Nanobody replacements at a strand-and-helix surface of pseudouridine synthase

The binder covers a patch of a Pseudomonadota pseudouridine synthase where several strands lie beside the C-terminal helix. Tryptophan, leucine and isoleucine side chains give the patch a hydrophobic character, with lysines and glutamates close by. The binder is a nanobody (VHH) that reaches this surface through its CDR2 and CDR3 loops. Every structure and binding effect described here is computed, and nothing has been measured.

Target sequence: MTEPSFNIQSLILYRDAMMLVLNKPSGIAVHAGAKKNNSLDAYFKELTFGLPRLPALAHRLDKDTSGCLVLGRHPEALRRLGHLFETNQIQKTYWAIVKGRLSQKEGIIDLPLAPQSEKKYHWWMKVDPEGKSAITHFKVLGETDDTSWLELKPQTGRTHQLRVHCAALGNPILGDRIYGVLEDKSQLHLHAYSIEIPLYYKKPSIEIKAPSPSYMEAYINKLI

Starting nanobody: QVQLVESGGGLVQAGGSLRLSCAASGYSVSKLNMGWFRQAPGKEREGVAAMLAYGGYTLYADSVKGRFTISRDKGKNTVYLQMDSLKPEDTATYYCAATKGPVSVRSYDHWGQGTQVTVSS

This is the structural model for those sequences.
Amino acid sequence: MTEPSFNIQSLILYRDAMMLVLNKPSGIAVHAGAKKNNSLDAYFKELTFGLPRLPALAHRLDKDTSGCLVLGRHPEALRRLGHLFETNQIQKTYWAIVKGRLSQKEGIIDLPLAPQSEKKYHWWMKVDPEGKSAITHFKVLGETDDTSWLELKPQTGRTHQLRVHCAALGNPILGDRIYGVLEDKSQLHLHAYSIEIPLYYKKPSIEIKAPSPSYMEAYINKLI
Amino acid sequence: QVQLVESGGGLVQAGGSLRLSCAASGYSVSKLNMGWFRQAPGKEREGVAAMLAYGGYTLYADSVKGRFTISRDKGKNTVYLQMDSLKPEDTATYYCAATKGPVSVRSYDHWGQGTQVTVSS
């Protein structure tokens, strides 16, 4: 079998004694699940950097979402990172390119989410007043006549939350085949742009930024 | 209201450098989307560089990438355009612009009077 030429070390944005942050590409799942290996964690053996254990996921990103992905390098790091995620101490900032212009240029989307009830769509999510709390802060960073570049800061981490929330505004994310235009075959224009992690006591938060992918930069560059 | 005053233009030889300043009053530059534009005689005005409010993300026209740098100083309420490796094609009137709204091709609603940059061959 030919070994893939994928170089996971080229994705590293940040490394210290406790964590690694990668710029995850769109289109690769973080964890293999039941399928054959085409997942990012298959390459974690190349990220030990002298430590005796493989790093492990501190959180997840969807297969098609790109950007900042945090790994803990040992069990103590994972416990600390897990606590920070669970207690909402980690600030996550996403960028999205959405269809259309928003009338409100900043605001809060407070729409609970639940799984879609029909068999055909059981993995889809919907806005449901009886669903789980889902809160997203948004700001329009830039716009063209027919698209907008959004900053999205989720307070909660529900499945497909940013995608459903953008669609609920009437401004679905470009390349979203579930909640957007079905014929759109482009990559999902959703990027985990930055993450702020207060990892060390009495020290400033560590801020890591992931360069946006070229297909999103094409839209951003039109704004100049 | 927001007022913008450019300075730092002049005559410079090709390969040289200049730094343009845009002093703002009436609002913090860190809360404005700021842009630099230029217009040569007989040509359309074009965007050169922009800096977003708050986080300070920067955008550059392809023709100036690697040569020009936009920055700001919150204490002086001033935005700068450092122009290095200047070319005769950079000769233009340079304008500072600002908006409280999203960055858009036509969103800038506050403009300076402009400063002339002339690059001799």

Numbering runs sequentially along each chain and follows no antibody scheme. In the starting model, CDR2 places binder L52 against target L141 and W149, and binder Y57 against target W95 and W149. In CDR3, binder P102 rests on target K105, V140, G142 and E143. Binder V103 forms backbone-to-backbone hydrogen bonds with target L141 and E143 and also leans on target L223. Each step modifies the current lead, the best design so far, and is compared with it.

1. L59Y+P102S is predicted to impair binding severely. In the starting design, binder L59 only grazes target I220, L223 and I224, whereas binder P102 sits closely against the target strand from V140 to E143. The variant cannot be placed reliably, so its contacts are unknown. Serine lacks the ring that stiffens a loop and tyrosine adds bulk near the helix, so either could be responsible. The starting design remains the current lead.

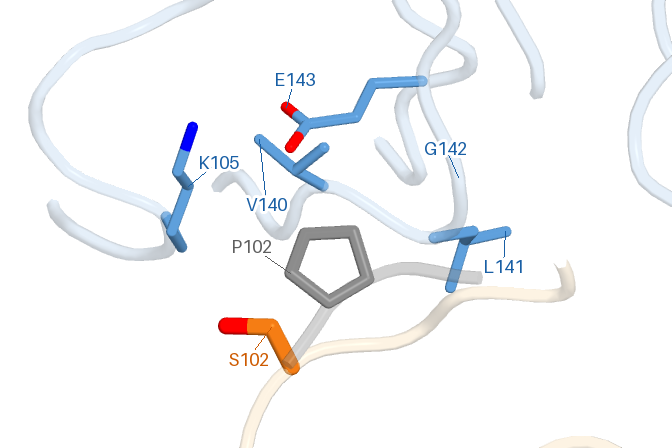
P102S overlaid on the earlier design's pose near target K105 and V140 to E143, with the old side chain gray, the new one orange and target residues blue. Dashes in these pictures mark polar contacts in a single prediction; the description keeps to bonds found in a majority of the models.

2. With L59G+P102A, computed binding goes down sharply. The model again finds no dependable arrangement for the complex. Glycine removes the side chain facing the target helix, and alanine offers less surface than proline to the target strand. Both also free the backbone, which may leave the loops less well shaped for the site, but their effects cannot be separated. Neither is kept.

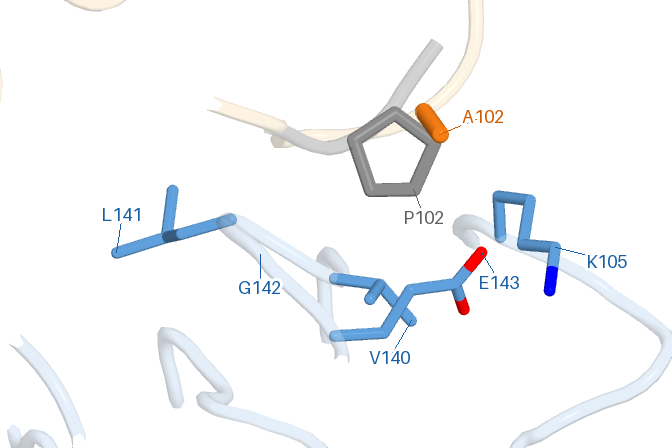
P102A overlaid on the earlier design's pose, with target K105, V140, L141, G142 and E143.

3. Y54D leaves predicted binding about the same. Binder Y54 makes only glancing contact with target K139, while D54 forms a salt bridge with it. The new carboxylate also lies close to target E151, which carries the same charge. Repulsion there, along with the cost of taking water away from charged groups, may cancel the attraction. The current lead is unchanged.

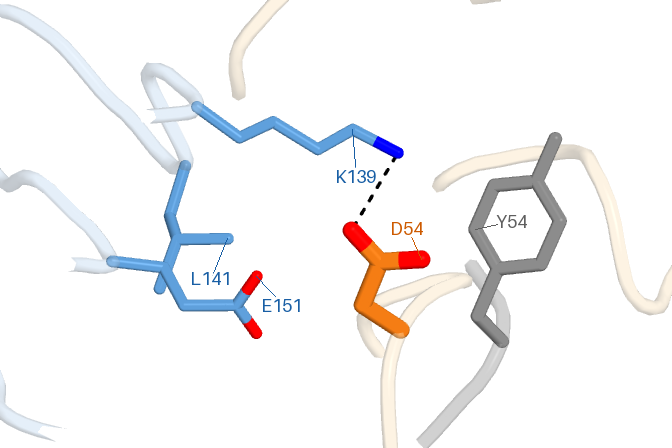
Y54D beside target K139, L141 and E151.

4. V103L is expected to enhance affinity. Binder L103 has the same partners as the valine, bonding through its backbone to target L141 and E143 and resting against target L223. The contacts alone therefore do not explain the gain, though the longer, more flexible leucine may fill this hydrophobic space better. The variant becomes the current lead.

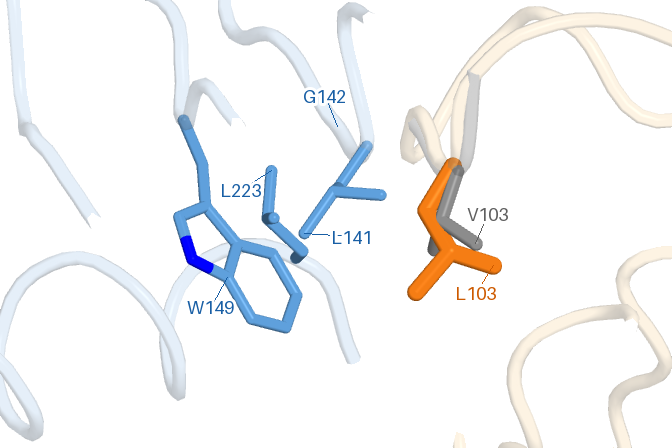
V103L among target L141, G142, W149 and L223.

5. Computed binding goes down steeply with L59M. In the current lead, binder L59 lies against target I220, and methionine extends that contact to target W149 and I224. Elsewhere, however, binder L103 loses its contact with target L223. The longer side chain may make room for itself by disturbing the fit of CDR3, a reminder that touching more residues need not help. L59 stays.

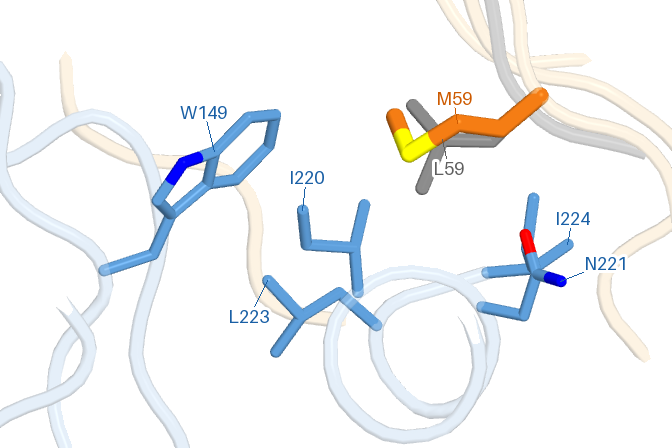
L59M with target W149, I220, N221, L223 and I224.

6. L52P+L103V is predicted to impair binding greatly. The variant has no trustworthy bound structure. Valine at binder position 103 undoes step 4, but the starting design docks with that residue, so suspicion falls mainly on L52P. Proline restricts the backbone, lacks an amide hydrogen and probably cannot cover target L141 and W149 as leucine does. Both replacements are dropped.

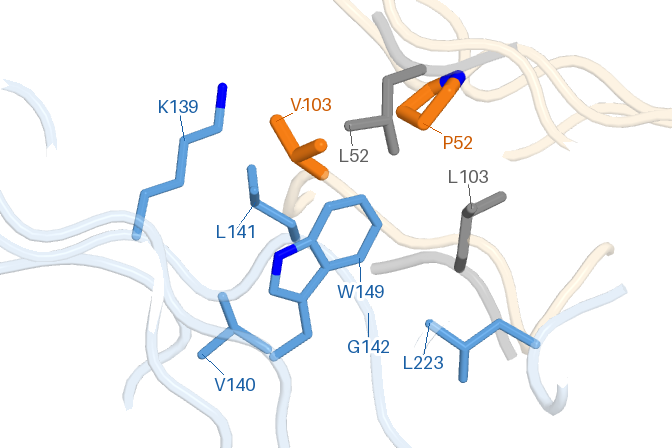
L52P+L103V overlaid on the earlier design's pose, near target L141, G142, W149 and L223.

7. S104D is expected to reduce affinity by a wide margin. Binder S104 just brushes target E143, and with aspartate in its place the nanobody's position becomes uncertain. A negative charge beside that glutamate is a plausible cause, especially next to the backbone hydrogen bonds of binder L103. The current lead keeps its serine.

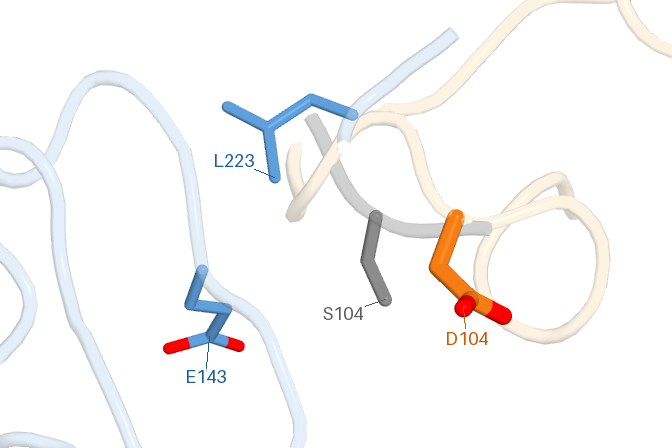
S104D overlaid on the earlier design's pose, beside target E143 and L223.

8. With L103F, computed binding goes far down. The nanobody shifts on the target. Binder position 103 gives up target L141, E143 and L223, and the phenylalanine instead meets target Q104, F138 and L169, with a backbone hydrogen bond to target D110. The original space appears to accept valine and suit leucine, while a rigid aromatic ring may be too large for it. L103 is retained.

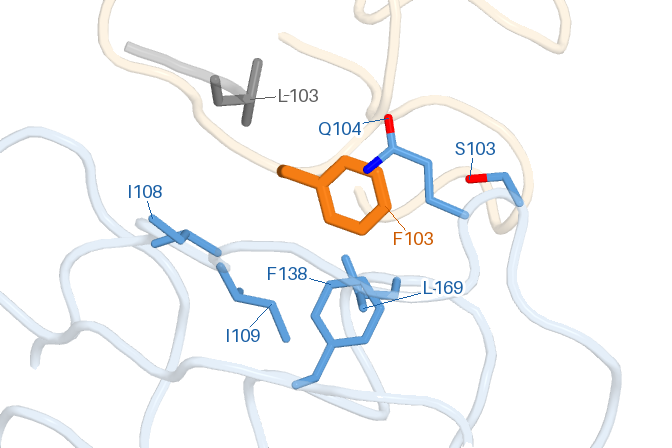
L103F with the old binder overlaid on the new pose, near target Q104, I108, I109, F138 and L169.

9. L52E+R106D is predicted to impair binding heavily. No reliable pose emerges, so only the old contacts offer clues. Glutamate would bring a charge to where binder L52 meets the hydrophobic target residues L141 and W149. Binder R106 lies near the like-charged target R101 but forms a salt bridge with target D145, so reversing its charge could ease one repulsion while creating another. Either replacement could account for the loss, and neither is carried forward.

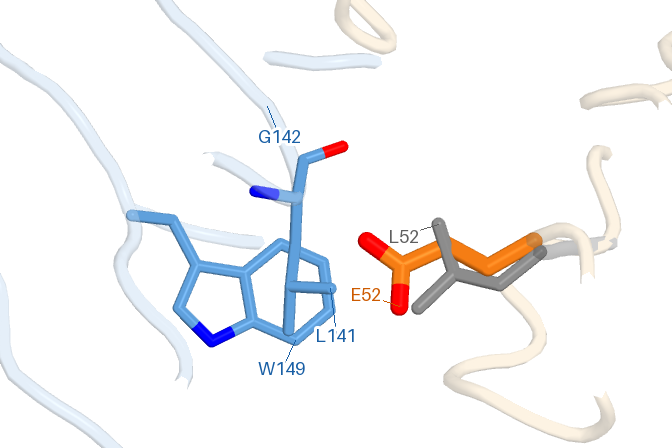
L52E overlaid on the earlier design's pose, with target L141, G142 and W149.

10. For L52I+S104D, computed binding goes down markedly. The model cannot settle on a placement, so it is unclear whether isoleucine preserves the contact of binder L52 with target L141 and W149. S104D, beside target E143, produces this kind of result by itself in step 7. The pair therefore says little about isoleucine, and the current lead stands.

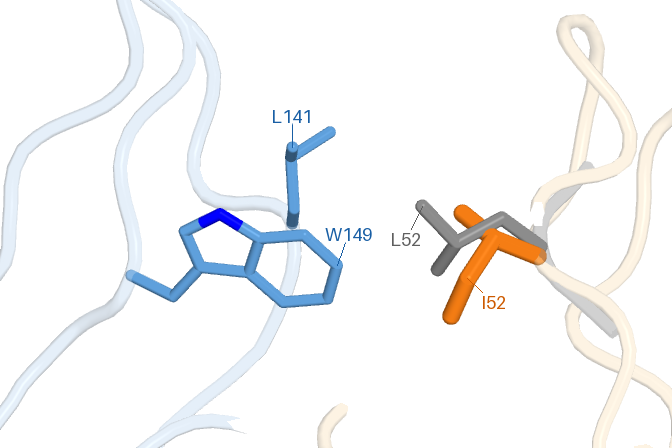
L52I overlaid on the earlier design's pose, next to target L141 and W149.

11. Y57F is expected to reduce affinity strongly. Binder Y57 lies against target W95 and W149, and although phenylalanine keeps the ring, the variant cannot be docked with confidence. The missing hydroxyl is the only chemical difference. It may serve a polar role or help orient the ring, but the modelled contacts do not explain so large an effect. Y57 stays.

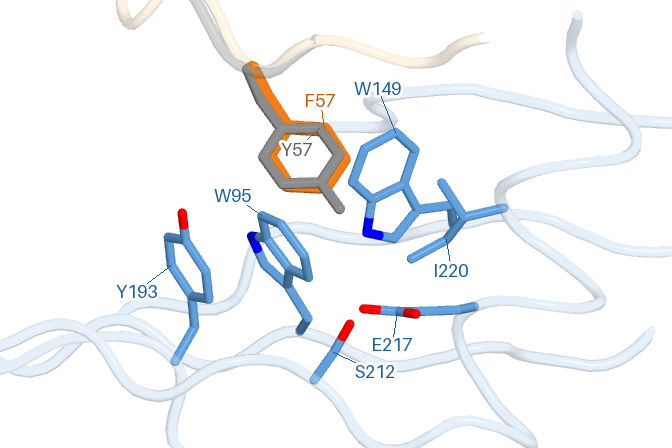
Y57F overlaid on the earlier design's pose, among target W95, W149, Y193, S212, E217 and I220.

12. Computed binding goes down substantially with Y54N+L59P. Binder N54 skims target K139 much as the tyrosine does. Binder P59 keeps the contact with target I220 and adds I224, while binder L103 parts from target L223. The resemblance to step 5 suggests that changing position 59 unsettles the neighbouring fit, although a contribution from N54 cannot be excluded. The pair is set aside.

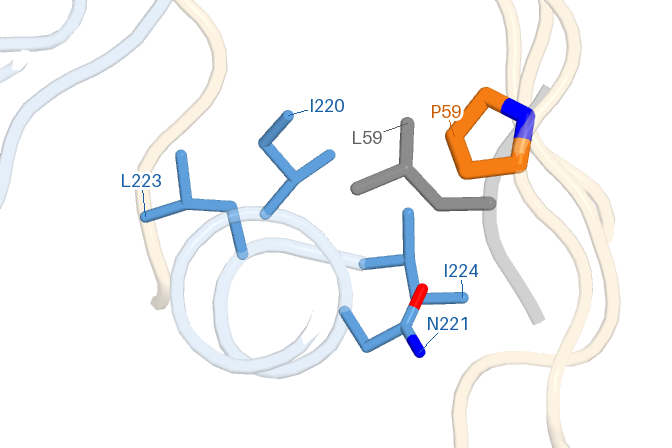
L59P beside target I220, N221, L223 and I224.

13. Y54D+V105R is predicted to improve binding. Binder D54 again trades a faint contact with target K139 for a salt bridge, with target E151 nearby. Binder V105 hardly reaches target K222, L223 and I224, whereas R105 hydrogen-bonds to the backbone of K222 and I224 and lies along I224. Arginine suits the end of a helix, where backbone carbonyls are free to accept hydrogen bonds. Since Y54D alone is neutral in step 3, V105R is the likelier source of the gain, though it is not tested alone and the two may cooperate. Both enter the current lead.

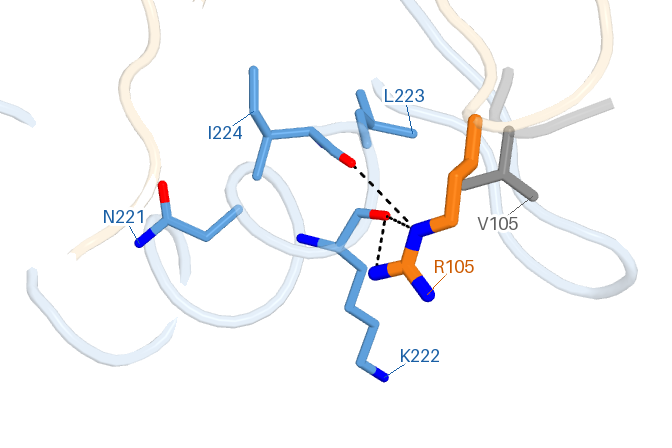
V105R with target N221, K222, L223 and I224.

14. Y57L is expected to reduce affinity. Binder L57 still touches target W95 and W149, but probably matches them less well than the broad, hydroxyl-bearing tyrosine. Aromaticity cannot be the whole explanation, because phenylalanine causes a larger setback in step 11, albeit on an earlier lead. The replacement is not adopted.

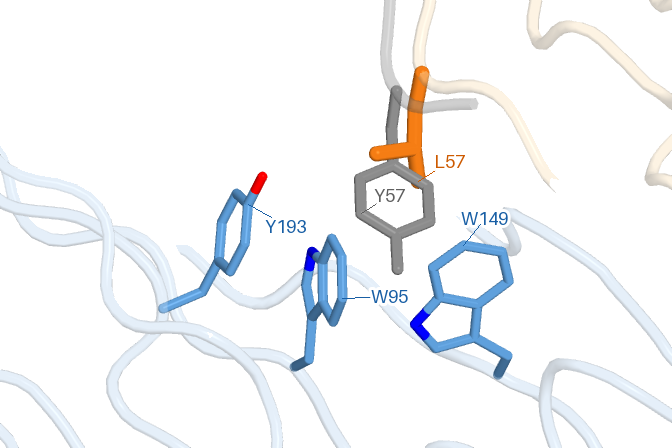
Y57L near target W95, W149 and Y193.

The best design overall comes from step 13 and carries Y54D+V103L+V105R. Its computed binding is far better than that of the starting nanobody, and its interface is modelled with confidence.

Final nanobody: QVQLVESGGGLVQAGGSLRLSCAASGYSVSKLNMGWFRQAPGKEREGVAAMLADGGYTLYADSVKGRFTISRDKGKNTVYLQMDSLKPEDTATYYCAATKGPLSRRSYDHWGQGTQVTVSS

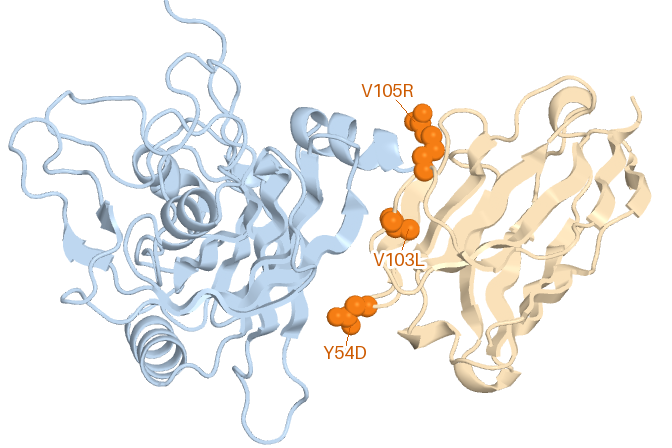
The whole final complex, with the target pale blue, the binder pale orange and the side chains of Y54D+V103L+V105R as orange spheres.

The predictions favor a binder that covers the target's hydrophobic patch with CDR2. That means leucine at binder position 52 against target L141 and W149, tyrosine at 57 against target W95 and W149, and leucine at 59 against target I220 and I224. Aspartate at binder position 54 can pair with target K139, but shows no clear benefit alone.

In CDR3, they favor binder P102 against the target strand and a medium-sized aliphatic residue at 103, preferably leucine, whose backbone bonds to target L141 and E143. Its contact with target L223 is absent from the final model and so appears dispensable. At binder position 105, the preferred design has arginine, a long hydrogen-bond donor that reaches the backbone at the end of the target helix.

On the binder, the predictions argue against phenylalanine at 103, aspartate at 104, methionine at 59, and phenylalanine or leucine at 57. Variants altering L52, P102 or R106 also fare poorly, but those replacements occur only in pairs, so the case for preserving each is less direct.